Reading side-chain swaps in an antibody against a DUF5619 protein

A phenylalanine in a target loop sits at the middle of this binding site, touched by both chains of an antibody Fv. The target is a DUF5619 domain-containing protein from Flavobacterium, possibly just one domain of it.

Target sequence: MKYTEEQILAKAKKVMKDVKGKFYSEDCVEGALYQKADKIISGKNKNKIMPTWNVSIKAIFNNIDILTISDETGEPLFYMNFNTLFFDIEKDERGYFRVGLPRD

Starting antibody: VH: QVQLQESGPGLVKPSQTLSLSCTVSGGSSSISKSYWSWIRQYPGKGLEWIGYISYSGDTFYNPSLKSRITISQHTSENQFSLKLNSVTVADTAVYYCARIDDNESPKTGDLIWGQGTMVTVSS VL: QSVLTQPPSASGSPGQSVTISCTGTSSDIGGGYPVSWYQHHPGKAPKLIISENSKRASGVPDRFSGSKSGNTASLTVSGLQAEDEAEYYCSSIIDDRALVFGGGTKLTVL

The two are predicted to dock like this:
Amino acid sequence: MKYTEEQILAKAKKVMKDVKGKFYSEDCVEGALYQKADKIISGKNKNKIMPTWNVSIKAIFNNIDILTISDETGEPLFYMNFNTLFFDIEKDERGYFRVGLPRD
Amino acid sequence: QVQLQESGPGLVKPSQTLSLSCTVSGGSSSISKSYWSWIRQYPGKGLEWIGYISYSGDTFYNPSLKSRITISQHTSENQFSLKLNSVTVADTAVYYCARIDDNESPKTGDLIWGQGTMVTVSS
Amino acid sequence: QSVLTQPPSASGSPGQSVTISCTGTSSDIGGGYPVSWYQHHPGKAPKLIISENSKRASGVPDRFSGSKSGNTASLTVSGLQAEDEAEYYCSSIIDDRALVFGGGTKLTVL
Repeated sequence: MKYTEEQILAKAKKVMKDVKGKFYSEDCVEGALYQKADKIISGKNKNKIMPTWNVSIKAIFNNIDILTISDETGEPLFYMNFNTLFFDIEKDERGYFRVGLPRD
Repeated sequence: QVQLQESGPGLVKPSQTLSLSCTVSGGSSSISKSYWSWIRQYPGKGLEWIGYISYSGDTFYNPSLKSRITISQHTSENQFSLKLNSVTVADTAVYYCARIDDNESPKTGDLIWGQGTMVTVSS
Repeated sequence: QSVLTQPPSASGSPGQSVTISCTGTSSDIGGGYPVSWYQHHPGKAPKLIISENSKRASGVPDRFSGSKSGNTASLTVSGLQAEDEAEYYCSSIIDDRALVFGGGTKLTVL
């Protein structure tokens, strides 16, 4: 593991604050699960095997979204909502965003 | 056959706190395993979801109202409540309580509505 | 302004069909979230008529039907009857964190 769980949770909170905006809740980041050899299912790294952290994000009605963060870079890769749709995560001068979703 | 009944004052002065209660009766179970929501309807129609409280006490609030809302459950009395702080004339609406009945897959948010109670904010 | 866009009004004659649209974004309807439809007669509580995009609630006639494609949901009322004159609201979930409603459609039966 290149990053600690504490580092990953702190990054996840920053990412979630950026991507959720007014929908952000301070307690939305629930935990992180390390995957030594994760086969990537979305985005430019699709089908690569990489070490990652799967961060559980609290959603409405006890549902869970997943934020995937690379253990190689400490940067977010993509976001999966609880309906199993995937959104790549990119960064610009305003911060992190989910590709294809409106920004507020 | 769940029934919900709102109760509270019909008239509230500006800057005061609006307090409403919802009494839950009927159906096969108590308020366990349900989500309890408040919705309001402005004069002329528009519906606005206010928020909910889960059976475990977790709350989710409409971001536009979040700083002014408190939703609480009173499980021993089969009630839940809404407090809305610092009201203005813009908070005049019909207020509904509702059950979100999603026992197995909580992905729909379908509402079973109460009768509604009119709240007027006026000096 | 509503998150989900509905036409403010619709009309039809008895026996005809009317379709009401509800358009959102990939943050809500397009994110795979189910759409519900409520019928609201003045002075009464709103009543669920369609759940999960197309599932009729108990006691709702089969002349009410729903569908969803992409970011748009549709409610079709066929065989219009006088009692169908009401306001119709769609609802869904936005950004995994909130319930949202359409602005409502006043259906007039001519």

All structures and effects on binding here come from computer modelling, not from laboratory tests. H: and L: mark the antibody's heavy and light chains, each numbered sequentially. Residues without a prefix, such as that phenylalanine, F61, belong to the target. Each variant is compared with the parent sequence, the best design so far, and its swaps are kept only if it is predicted to do better.

1. Q: In CDR-L3, L:R97 lies against F23 and hydrogen-bonds to the backbones of F23 and K58. What does L:R97M do to complex formation?
A: Complex formation is predicted to be strongly disfavoured. Methionine touches K20 and F23 but makes neither bond. A purely greasy side chain probably suits this partly polar spot poorly.

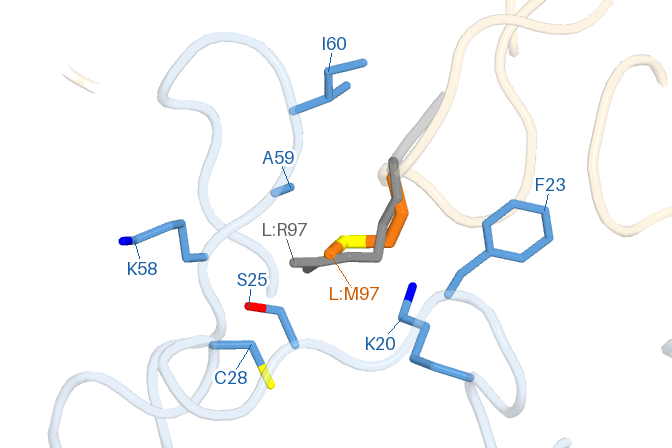
L:R97M near target K20, F23 and K58, with the old side chain gray, the new one orange and target residues blue. The close-ups each come from a single predicted structure, whose polar contacts are dashed; the description keeps to bonds found in a majority of the models.

2. Q: H:K107, in CDR-H3, rests on F82 and hydrogen-bonds to its backbone. Is H:K107W bad news for binding?
A: Yes, the prediction is very bad news. Tryptophan still meets F82, but the bond goes, and H:F60 leaves K58 and A59. The bulky indole may be hard to fit here.

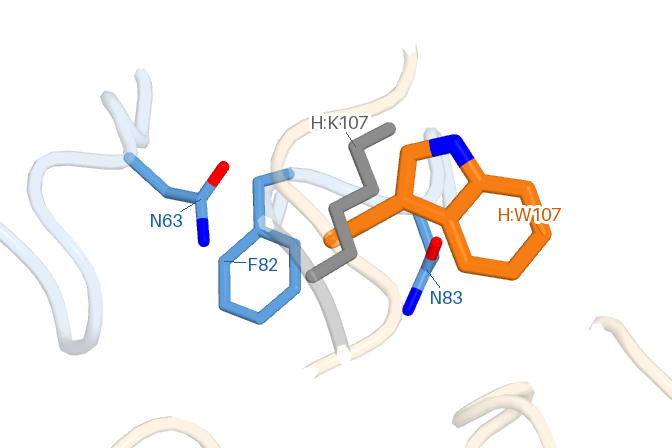
H:K107W beside target N63, F82 and N83.

3. Q: H:P106 (CDR-H3) touches F61 and bonds through its backbone to N63. L:Y33 (CDR-L1) bonds to N81 and covers F82 and N83. In CDR-L3, L:I93 meets I60 and F61, and L:I94 meets F23. Does binding rise after H:P106F + L:Y33M + L:I93W + L:I94W?
A: No, predicted binding falls sharply. The antibody cannot be placed reliably on the target. Three large new rings may crowd the interface, but no single swap can be blamed.

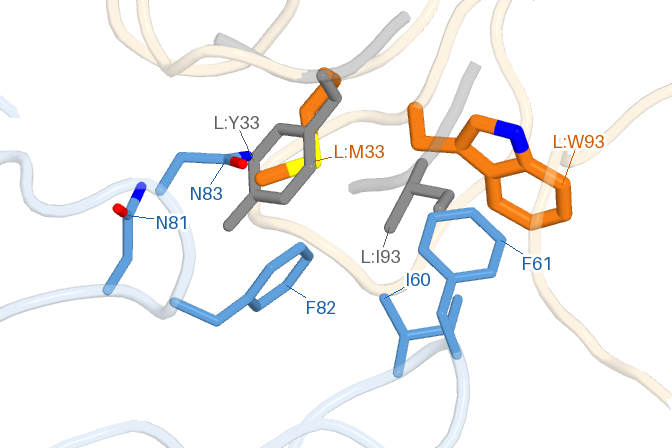
L:Y33M and L:I93W with target I60, F61, N81, F82 and N83.

4. Q: H:F60, in CDR-H2, lies along the target strand at K58, A59 and I60. Does H:F60L strengthen the antibody's hold?
A: No, the modelled hold gets weaker. Leucine reaches only I60, suggesting that it takes a broad, flat ring to cover this stretch.

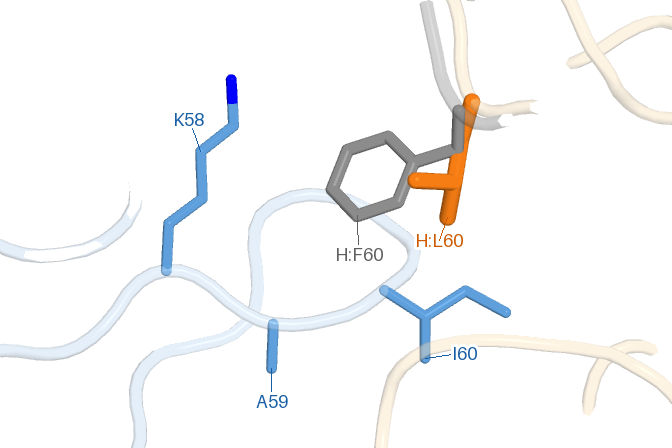
H:F60L against target K58, A59 and I60.

5. Q: L:L99, in CDR-L3, presses against F61. How does L:L99M affect complex formation?
A: The model strongly disfavours it. Methionine also touches F61, so the contacts do not explain the drop.

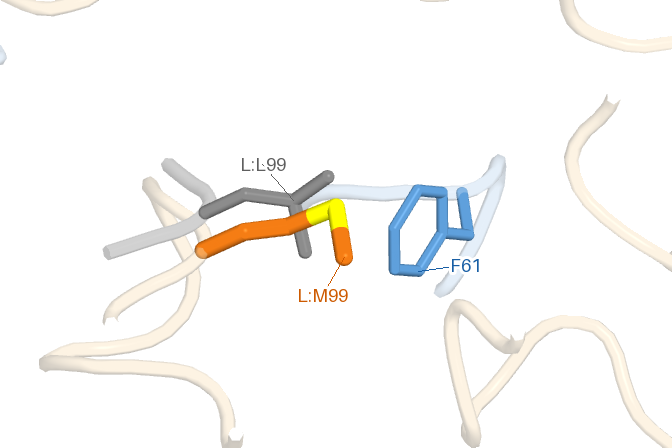
L:L99M next to target F61.

6. Q: Is L:L99Y, replacing the same leucine beside F61, bad news for binding?
A: Yes, binding is predicted to suffer badly. Tyrosine keeps the F61 contact, but the antibody shifts: CDR-H3 gains contacts while H:F60 loses K58, A59 and I60. Since methionine also fares poorly, leucine's compact, branched shape may be what fits.

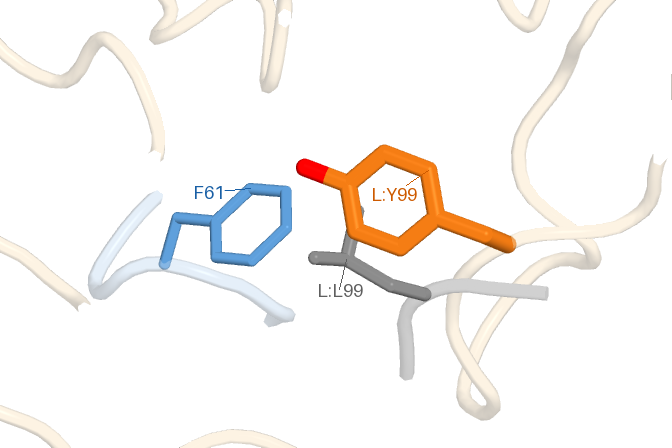
L:L99Y next to target F61.

7. Q: L:D96, in CDR-L3, makes a backbone-to-backbone hydrogen bond with I60 and touches F82 and the like-charged D65. Does binding rise after L:D96F?
A: No, it is predicted to fall. The ring lies instead among M16, V19, K20, Y79 and R98, the I60 bond disappears, and H:F60 leaves its strand. Holding the loop in place probably matters more than relieving the charge repulsion.

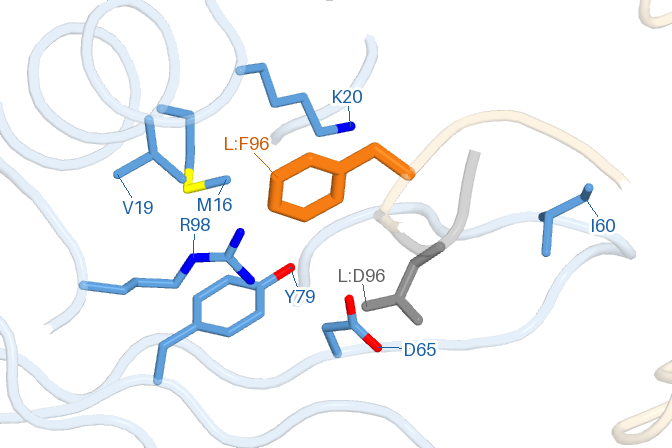
L:D96F with target M16, V19, K20, I60, D65, Y79 and R98.

8. Q: L:Y33, in CDR-L1, hydrogen-bonds to N81 and rests on F82 and N83. Does L:Y33L tighten the grip?
A: No, the predicted grip is much weaker. Leucine touches N83 and L85 but loses N81 and F82, and L:L99 parts from F61. This mixed patch seems to suit tyrosine's pairing of a ring with a hydroxyl.

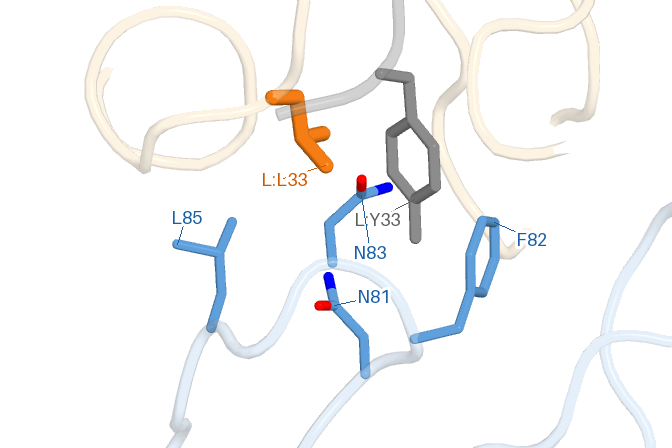
L:Y33L near target N81, F82, N83 and L85.

9. Q: H:I100, in CDR-H3, sits against F61. What happens to complex formation with H:I100H?
A: It is predicted to be disfavoured. Histidine keeps that contact, but H:F60 loses K58 and A59, and L:I94 loses F23. A polar imidazole is probably a poor partner for the nonpolar F61.

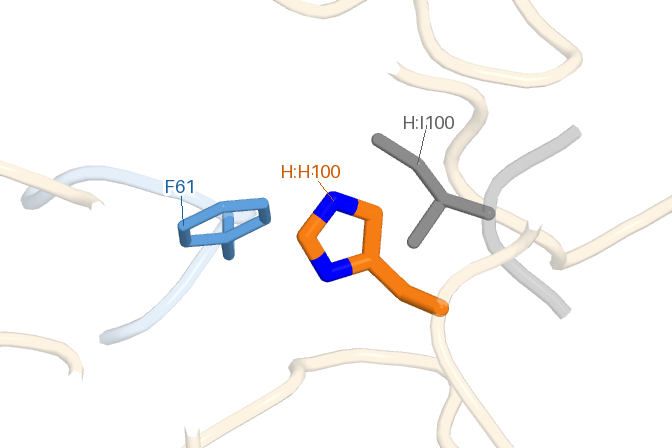
H:I100H beside target F61.

10. Q: H:G109, in CDR-H3, only grazes F61. Is H:G109K bad news for binding?
A: Yes, according to the model. Lysine makes fuller contact with F61, but H:K107 trades its packing against F82 for N83, and H:F60 loses K58 and A59. Giving glycine a long side chain may disturb the loop.

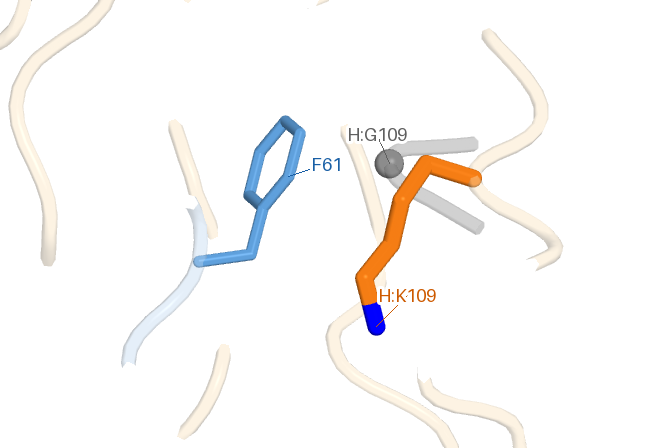
H:G109K beside target F61.

11. Q: L:Y33 (CDR-L1) engages N81, F82 and N83. In CDR-L3, L:I93 touches I60 and F61, L:D96 bonds to the I60 backbone, and L:A98 brushes F23 and I60. Does binding rise after L:Y33A + L:I93S + L:D96E + L:A98N?
A: No, computed binding drops steeply. The antibody shifts. Glutamate forms a salt bridge with K20 but lacks the I60 bond, while the other new residues make little or no contact. Lost packing is a plausible cause, though the swaps cannot be separated.

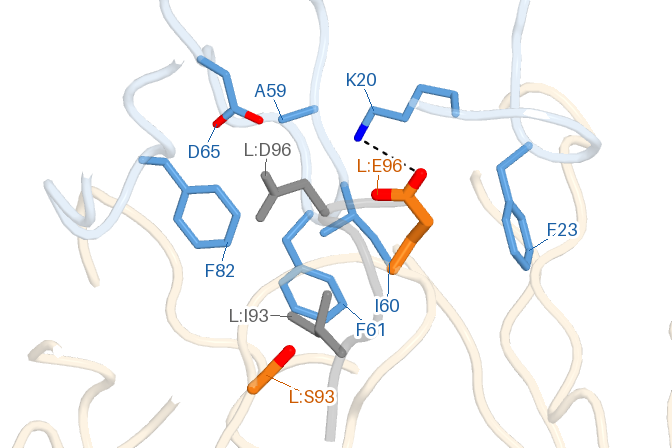
L:D96E and L:I93S with target K20, F23, I60, F61, D65 and F82.

12. Q: H:Y35 (CDR-H1) and H:Y52 (CDR-H2) both touch F61 and bond to its backbone, and H:Y35 also bonds to N62. In CDR-L1, L:S26 bonds to the G100 backbone, and L:G32 skims N83 and L85. Does H:Y35K + H:Y52R + L:S26P + L:G32R strengthen the hold?
A: No, the predicted hold is far weaker. No dependable binding arrangement emerges. Replacing two rings around F61 with positive charges may be costly, but the light-chain swaps could also contribute.

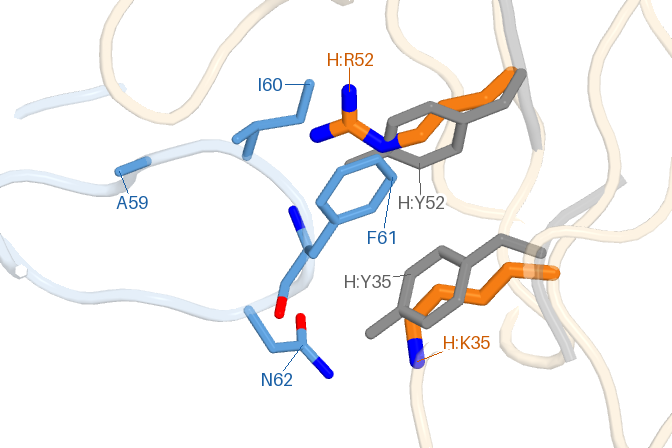
H:Y52R and H:Y35K, laid onto the parent's pose, near target A59, I60, F61 and N62.

13. Q: L:R97, in CDR-L3, touches F23 and bonds to the F23 and K58 backbones. What does L:R97S do to complex formation?
A: Complex formation is predicted to be favoured, and this variant becomes the parent sequence. Serine keeps F23 and hydrogen-bonds to K20 in the target's helix. L:D96 gains a bond to the F82 backbone and H:K66 one to S25, while H:K107 leaves F82. Arginine's bonds are thus dispensable. Unlike methionine, serine is small and polar, which may let the loop settle better.

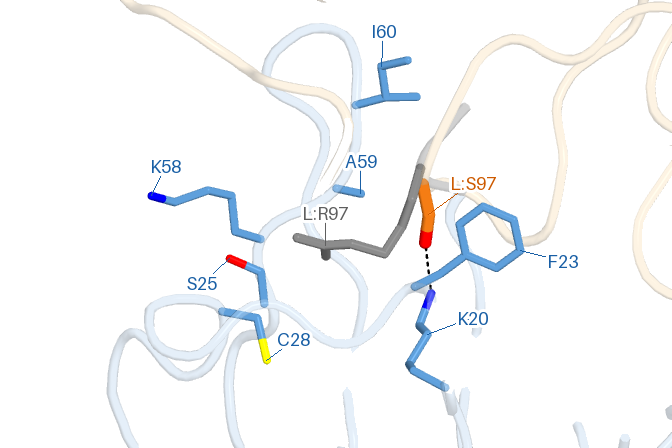
L:R97S near target K20, F23, S25 and K58.

14. Q: H:F60 (CDR-H2) covers K58, A59 and I60. H:I100 (CDR-H3) and L:I93 (CDR-L3) touch F61, while H:K107 (CDR-H3) now has no stable contact. Is H:F60Y + H:I100F + H:K107F + L:I93L bad news for binding?
A: No, the prediction is good news, and all four swaps join the parent sequence. Tyrosine covers the same strand, both phenylalanines meet F61, and leucine touches I60 and F61, although L:L99 loses F61. A fuller nonpolar shell around F61 may explain the gain, but no swap can be credited alone.

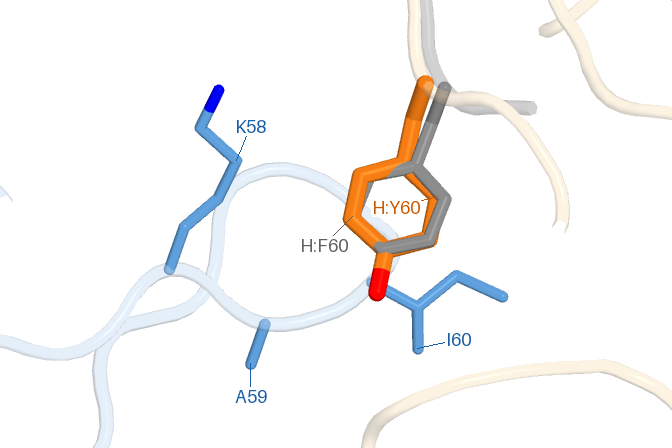
H:F60Y against target K58, A59 and I60.

15. Q: L:A98, in CDR-L3, now rests on F23. Does binding rise after L:A98L?
A: No, a large fall is predicted. Leucine still touches F23, and H:K66 gains a salt bridge with D27. These contacts do not account for the loss, though space may be tight.

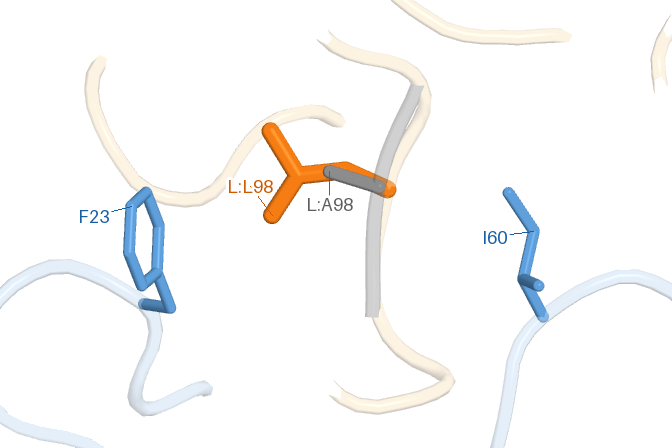
L:A98L near target F23 and I60.

16. Q: H:Y35 (CDR-H1) touches F61 and bonds to N62, and H:F107 (CDR-H3) touches F61. H:D58 (CDR-H2) grazes N62, and L:G31 (CDR-L1) grazes L85. Does H:Y35W + H:D58E + H:F107S + L:G31E strengthen the hold?
A: No, modelled binding gets much weaker. Tryptophan keeps F61 but loses the N62 bond, serine trades F61 for a backbone bond to N83, and neither glutamate adds a firm contact. The lost bond and ring are possible causes, but neither is tested alone.

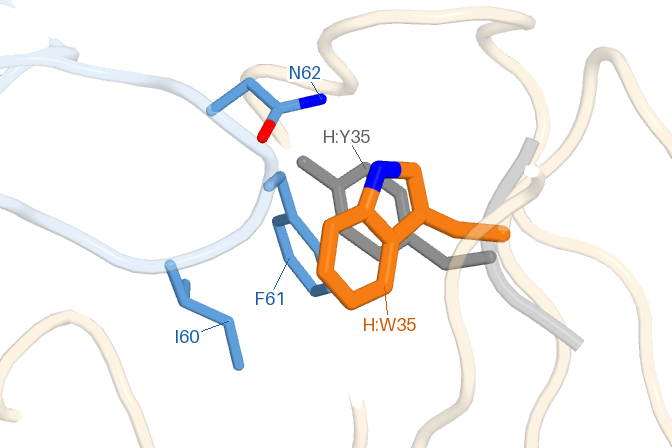
H:Y35W, with the parent laid onto the new pose, near target I60, F61 and N62.

17. Q: L:S27, in CDR-L1, lightly brushes L101 and P102. How does L:S27L affect complex formation?
A: The model favours it, and the swap is kept. Leucine nestles against both residues, while L:T25 loses P102 and L:S26 loses its bond to G100. Covering this nonpolar loop patch probably outweighs those losses.

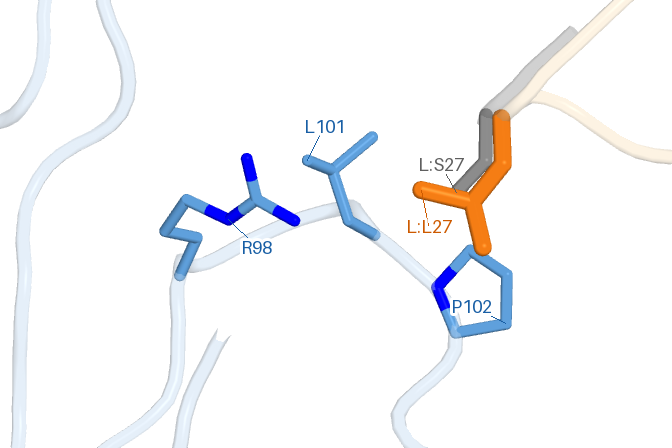
L:S27L beside target R98, L101 and P102.

The best design overall carries H:F60Y + H:I100F + H:K107F + L:S27L + L:I93L + L:R97S. It is predicted to bind far better than the starting antibody, with a confidently modelled interface.

Final antibody: VH: QVQLQESGPGLVKPSQTLSLSCTVSGGSSSISKSYWSWIRQYPGKGLEWIGYISYSGDTYYNPSLKSRITISQHTSENQFSLKLNSVTVADTAVYYCARFDDNESPFTGDLIWGQGTMVTVSS VL: QSVLTQPPSASGSPGQSVTISCTGTSLDIGGGYPVSWYQHHPGKAPKLIISENSKRASGVPDRFSGSKSGNTASLTVSGLQAEDEAEYYCSSLIDDSALVFGGGTKLTVL

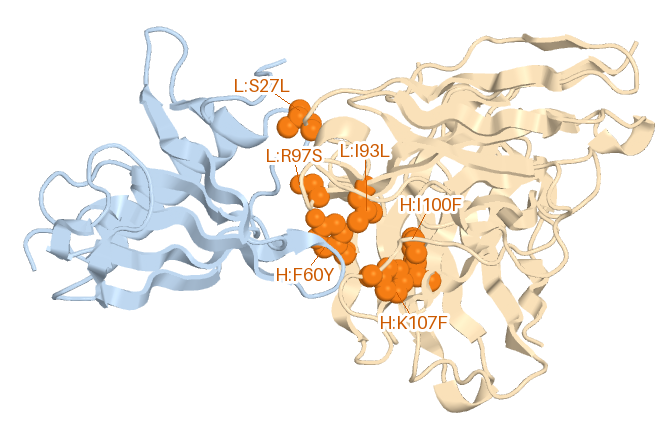
The whole final complex, with the target pale blue, the antibody pale orange and side chains that differ from the start as orange spheres.

What does this target want from a binder? The predictions favour aromatic and aliphatic side chains around I60 and F61: tyrosines at H:35 and H:52 that also hydrogen-bond, phenylalanine at H:100 and leucine at L:93. They favour a ring at H:60 along K58 to I60, and leucine at L:27 against L101 and P102. The phenylalanine at H:107 arrives with other swaps and shows no steady contact in the final model, so its value is uncertain.

In CDR-L3, the favoured design has L:D95 forming salt bridges with K20 and R98, L:D96 bonding to the I60 and F82 backbones, and a small polar residue at L:97 facing K20. L:I94 and a small L:A98 rest on F23.

The predictions argue for keeping L:Y33, L:L99 and H:G109, and against histidine at H:100, tryptophan at H:107, phenylalanine at L:96, methionine at L:97 and leucine at L:98. Many poorer variants also loosen H:60 from its strand, so a new local contact should be weighed against what is lost elsewhere.